A glutamate on a short, alanine-rich helix stood at the heart of this binding site, with both chains of an antibody Fv gathered around it. The target was V/A-type H+-transporting ATPase subunit F from Saccharopolyspora.

Target sequence: MGTVVAIGEWARVQGWGLVGVEIRGGEDAAAVQLSWDSLGDDVSVVILTPAAAEALDHRLDGSALPLVAVMPP

Starting antibody: VH: EVQLQQSGAELVKPGASVKLSCKASGYTSNSYFMYWVKQRPGQGPEWIGEIFVYNDNTKFNEKFKSKATLTVDKSSSTAYIQLSSLTSEDSAVYYCSSYYLDFFNPKHLEYWGQGTTLTVSS VL: DVVMTQTPKFLLVSAGDRVTITCKASQSVMFFVAWYQQKPGQSPKLLIYYASTRYTGVPDRFTGSGYGTDFTFTISAVQAEDLAVYFCQQRNSFPKTFGGGTKLEIK

Predicted complex (target, then binder):
Amino acid sequence: MGTVVAIGEWARVQGWGLVGVEIRGGEDAAAVQLSWDSLGDDVSVVILTPAAAEALDHRLDGSALPLVAVMPP
Amino acid sequence: EVQLQQSGAELVKPGASVKLSCKASGYTSNSYFMYWVKQRPGQGPEWIGEIFVYNDNTKFNEKFKSKATLTVDKSSSTAYIQLSSLTSEDSAVYYCSSYYLDFFNPKHLEYWGQGTTLTVSS
Amino acid sequence: DVVMTQTPKFLLVSAGDRVTITCKASQSVMFFVAWYQQKPGQSPKLLIYYASTRYTGVPDRFTGSGYGTDFTFTISAVQAEDLAVYFCQQRNSFPKTFGGGTKLEIK
């Protein structure tokens, strides 16, 4: 069972911490990209806010880990 | 507050190259995207490509990959598109557009230049 | 490339009419759709992003909806100043393709 990480603006992702999800808030697009690039091999699911998905240029690969879920607006 | 000012109209001959500029003012960081759009008269815009100003990473529409080169000069806050091997099909208005993703007050902030008309005459 | 098929290509309406424009994507783009207004001689102006989120300063008569492949843009009561060409754009996949546009004229 791999780690679940949430990336995005703090106000939208902080609640995931209550259920054991690792929270990575970003202050801007560059910080979000660095957070993504630093993910360990143990991360199995990443939850993104819409802005985080845009900052990552929709680096979504539905067939490979980590699996990505984008939060609604 | 953010403004994008594009360079003036260009009249060029087929086969030449041209470099168009887009100067950004009002940004307080380099953490934004700049992208370019081609629009011919009576047609919808075509997305050419983008550059992330922080690290110079580019993405291109495959259609334009051999036609266009995107760069940015961070010291002058100026983005450039260079168009090579010009033909009459390259005659269009070229727009720059920037977007900034605000993670404190989450919204998509987008700005457009006024456009640069490129005319390639035989 | 994701193809954005925009309909209709042309509308002639009266002030106060309701206008509906649709875009159909050739594959799912989730909610990553923007709608633009372009008045004659001007650059495009962002009206709607994330399919339904109104950009700052945009009047509430402009609305958008949709998810996946089918997207709708509506002007609830058209005003004379709304004369323009309107475009959808998908922002989910590179290249970030535009629809062909809808020219709106007011009689």

A computational model predicted every structure and judged every change in binding described here, so none is a measurement. Numbering is sequential along each chain, and antibody residues are labelled VH or VL.

That glutamate, target E54, met VH L101, VL F32 and VL Y50. On one side, VH F103 nestled among small and acidic target residues, while VH F33 and VH F52 covered the helix beginning at target A29. On the other, VL F31 lay against the target's proline-rich tail. Each variant was compared with the template, the best design up to that point.

## Variant 1: VL K96R

VL K96R left computed binding about the same. Neither lysine nor arginine at this CDR-L3 position held a steady contact with the target, so the exchange of positive side chains had little to act on.

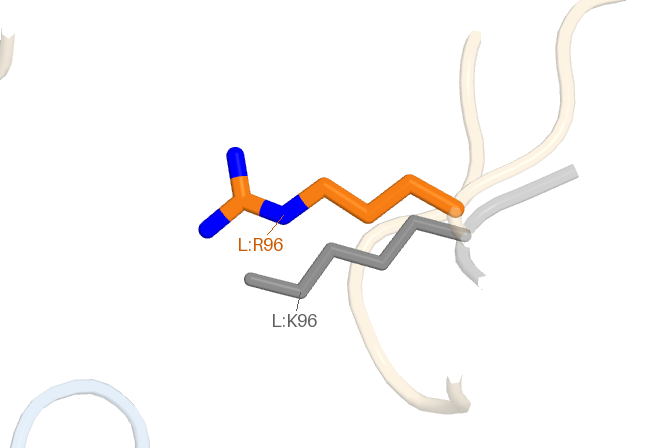
VL K96R, with the old side chain gray and the new one orange; target residues, blue in the close-ups, are too distant to appear here. Here and below, any dashes link polar atoms that lie close in one sampled model; some don't hold up in repeat predictions, and the text doesn't count them.

## Variant 2: VH S31K

VH S31K scored level with the template. The CDR-H1 serine had touched target D28 and hydrogen-bonded to the backbone of A29 and A30. Lysine gave up those bonds for a salt bridge with D28, possibly an even trade.

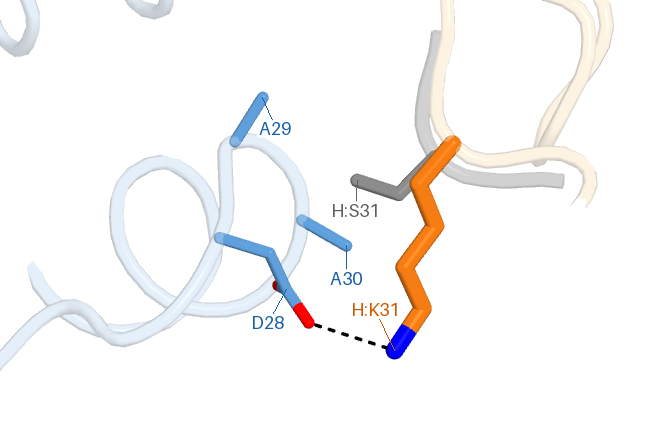
VH S31K beside target D28, A29 and A30.

## Variant 3: VL N92D

VL N92D was predicted to weaken binding severely. The CDR-L3 asparagine had only grazed target H58, and the variant could not be placed with confidence. Repulsion from nearby target E54 and D57 is a plausible cause, though no contacts were available to confirm it.

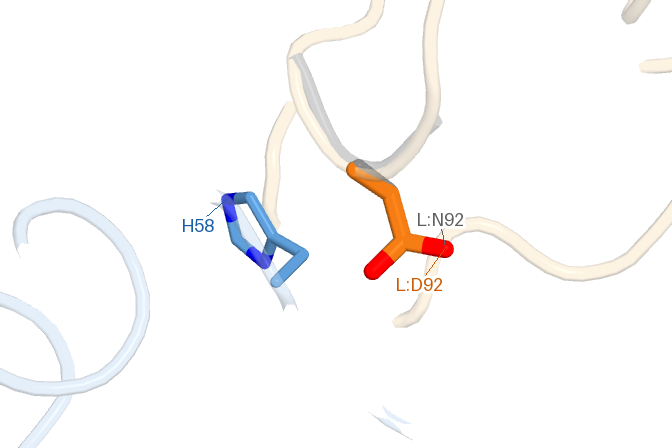
VL N92D laid onto the earlier design's pose, with target H58.

## Variant 4: VL Y50P

Computed binding went down sharply with VL Y50P. The CDR-L2 tyrosine had rested against target P50, E54 and P73 and hydrogen-bonded to E54 and the backbone of A51. With proline, no reliable complex emerged. Losing the aromatic ring, constraining the backbone, or both could account for that.

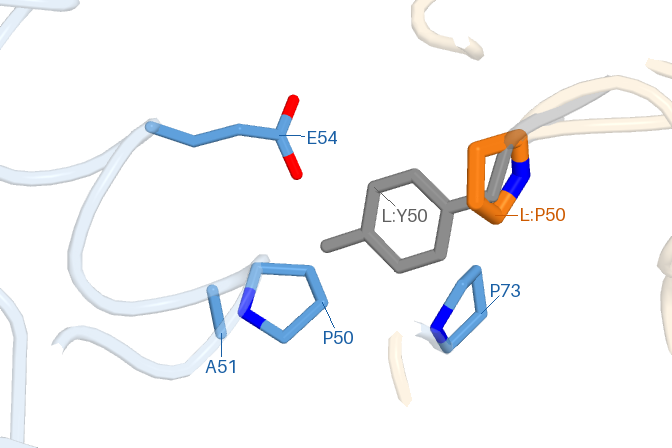
VL Y50P laid onto the earlier design's pose, with target P50, A51, E54 and P73.

## Variant 5: VH F103L

VH F103L was computed to be neutral. The CDR-H3 phenylalanine had filled a pocket lined by target G8, E9, E27, D28, V32, A51, A52 and A55. Leucine lost V32, A52 and A55 but reached G26 and made a backbone-to-backbone hydrogen bond with E27. A smaller hydrophobic group apparently sufficed.

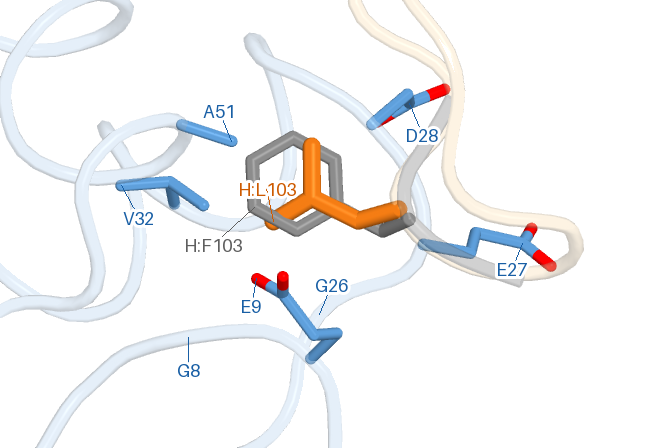
VH F103L among target G8, E9, G26, E27, D28, V32 and A51.

## Variant 6: VH P106E

VH P106E was predicted to boost binding. Both proline and glutamate at this CDR-H3 position touched target E9, so the local contacts did not explain the gain. Farther away, target H58 changed partners, leaving VL F32 and the VL R91 backbone to meet VH F33 and hydrogen-bond with VH E50. Removing the proline may have let the loop, and the interface with it, settle differently. This variant became the template.

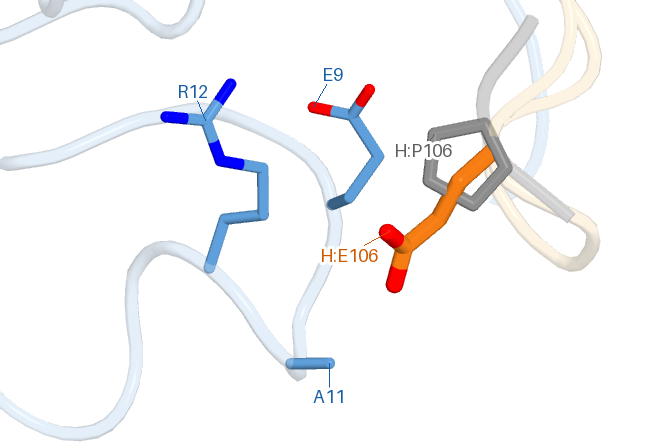
VH P106E near target E9, A11 and R12.

## Variant 7: VL K96R

On the new template, VL K96R again made no appreciable difference to predicted binding. The lysine now formed a salt bridge with target D57, and arginine preserved it. Either positive side chain seemed able to serve.

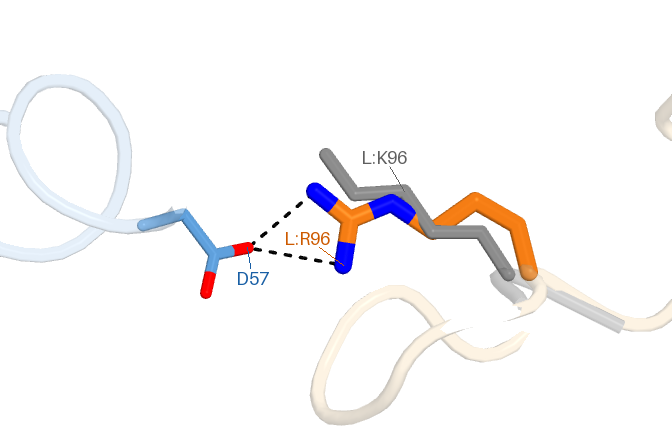
VL K96R with target D57.

## Variant 8: VH S31A

Computed binding held steady with VH S31A. Alanine stayed against target D28 but lost the serine's hydrogen bonds to the A29 and A30 backbone. Since both lysine and alanine shed these bonds without penalty, they probably contributed little.

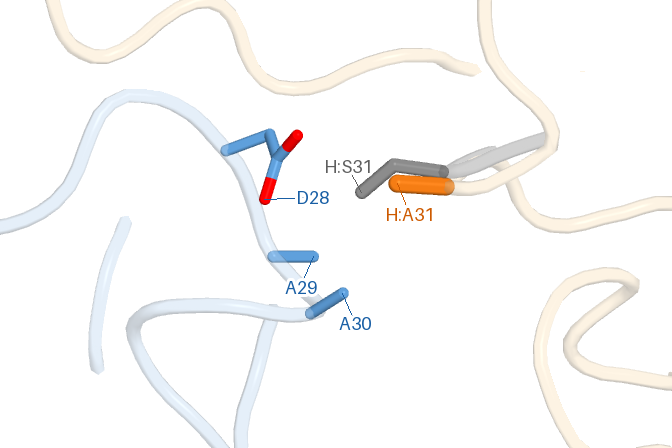
VH S31A beside target D28, A29 and A30.

## Variant 9: VL Y50F

VL Y50F scored alongside the template. Phenylalanine retained the contacts with target P50, E54 and P73 while dropping the hydrogen bonds to A51 and E54. The hydroxyl therefore looked dispensable, suggesting that proline's cost had come from the missing ring or an altered backbone.

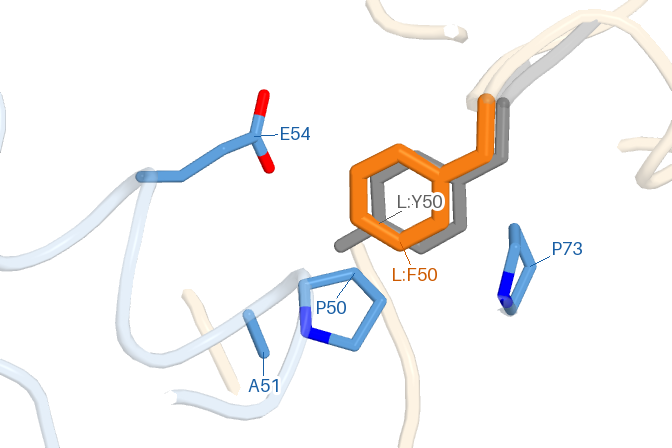
VL Y50F with target P50, A51, E54 and P73.

## Variant 10: VH F103W

VH F103W was computed to be unfavorable. Tryptophan occupied much the same pocket, gaining target A29 and losing G26, while across the interface VL F31 let go of target M71 and P72. Given that leucine was tolerated, the larger indole may have crowded the pocket and nudged the antibody away from the tail.

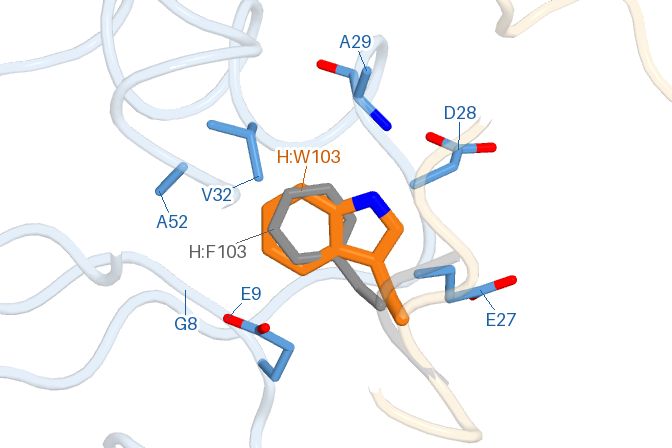
VH F103W among target G8, E9, E27, D28, A29, V32 and A52.

## Variant 11: VH H108R

VH H108R was predicted to strengthen binding. The CDR-H3 histidine had hydrogen-bonded to target E54, and arginine formed a salt bridge with it, while a bridge from VL R91 to the same glutamate disappeared. Arginine is longer and, unlike histidine, reliably charged at neutral pH, which likely suited this carboxylate. The mutation joined VH P106E in the template.

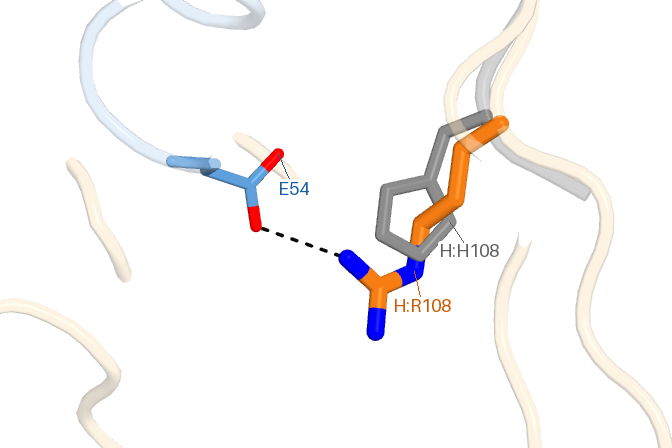
VH H108R with target E54.

## Variant 12: VH N57G

VH N57G had no clear effect on computed binding. The CDR-H2 asparagine had hydrogen-bonded to target R59, whereas glycine merely brushed H58. That peripheral bond appeared to be worth little.

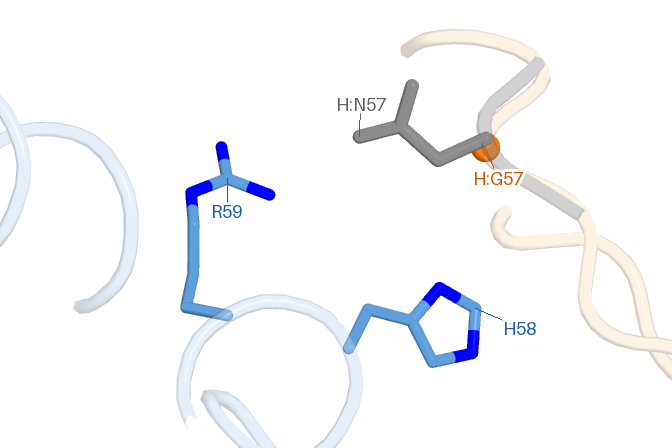
VH N57G near target H58 and R59.

## Variant 13: VH N55D

Predicted binding was essentially unchanged by VH N55D. This CDR-H2 position exchanged a hydrogen bond with target Q33 for a salt bridge with R59, and neighboring VH N57 gained a hydrogen bond to target H58. As with VH S31K, a salt bridge that replaced another polar contact brought no net gain.

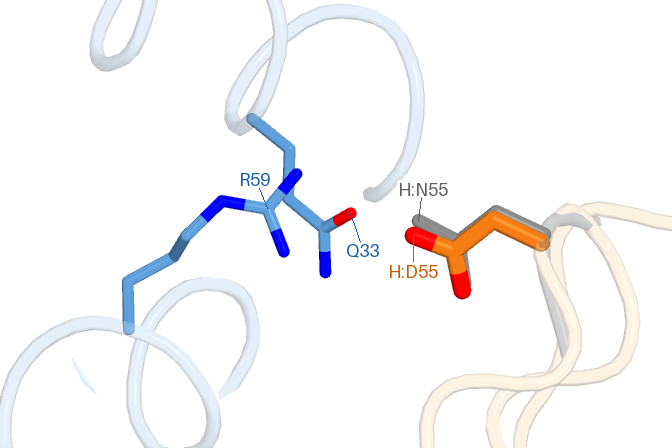
VH N55D with target Q33 and R59.

## Variant 14: VH Y54R

VH Y54R scored on a par with the template. The CDR-H2 tyrosine had leaned on target A30, which arginine scarcely reached. The ring seemed to add little against so small a side chain, and the new charge found no partner.

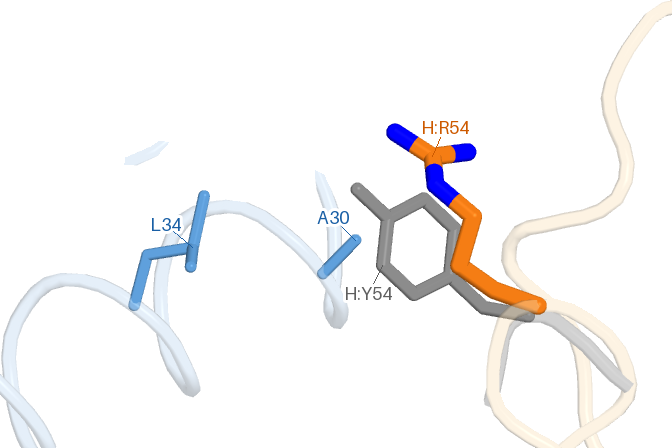
VH Y54R near target A30 and L34.

## Variant 15: VH Y100F

Computed binding barely moved with VH Y100F. Both rings lay against target D28 from CDR-H3. The tyrosine had made no hydrogen bond to the target, so removing its hydroxyl presumably sacrificed little.

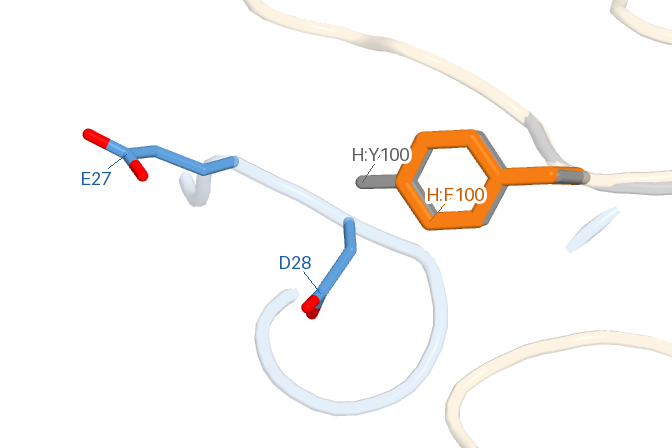
VH Y100F beside target E27 and D28.

## Variant 16: VH Y54Q

VH Y54Q was predicted neither to boost nor to diminish binding. Glutamine kept the contact with target A30. Aromatic, charged and neutral polar side chains had all fared alike here, pointing to a permissive position.

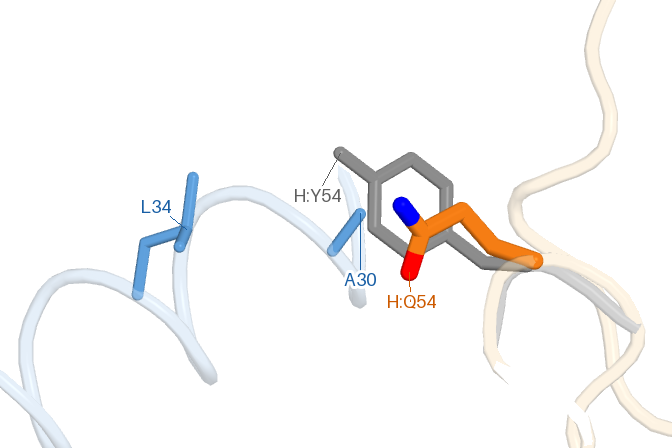
VH Y54Q near target A30 and L34.

## What the predictions favored

The best design overall carried VH P106E/H108R. It scored far above the starting antibody, and its interface was predicted with confidence.

Final antibody: VH: EVQLQQSGAELVKPGASVKLSCKASGYTSNSYFMYWVKQRPGQGPEWIGEIFVYNDNTKFNEKFKSKATLTVDKSSSTAYIQLSSLTSEDSAVYYCSSYYLDFFNEKRLEYWGQGTTLTVSS VL: DVVMTQTPKFLLVSAGDRVTITCKASQSVMFFVAWYQQKPGQSPKLLIYYASTRYTGVPDRFTGSGYGTDFTFTISAVQAEDLAVYFCQQRNSFPKTFGGGTKLEIK

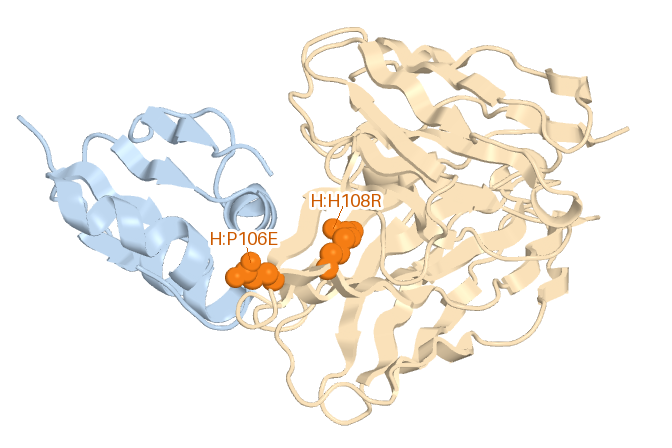
The final complex, with the target pale blue, the antibody pale orange and the mutated side chains as orange spheres.

The predictions favored positive charge facing the target's acidic helix: arginine at VH 108 for E54, and lysine or arginine at VL 96 for D57. They also preferred glutamate to proline at VH 106, although the reason remained uncertain.

Hydrophobic side chains carried much of the remaining interface. VH 103 suited phenylalanine or leucine, and VL 50 suited an aromatic ring with or without a hydroxyl. VH F33, VH F52, VH L101, VL F31, VL F32 and VL F94 also covered the target, but their importance was not tested by mutation. The substitutions tried at VH 31, 54, 55, 57 and 100 made little predicted difference.

The changes to avoid, according to the model, were tryptophan in the VH 103 pocket and, above all, proline at VL 50 or aspartate at VL 92.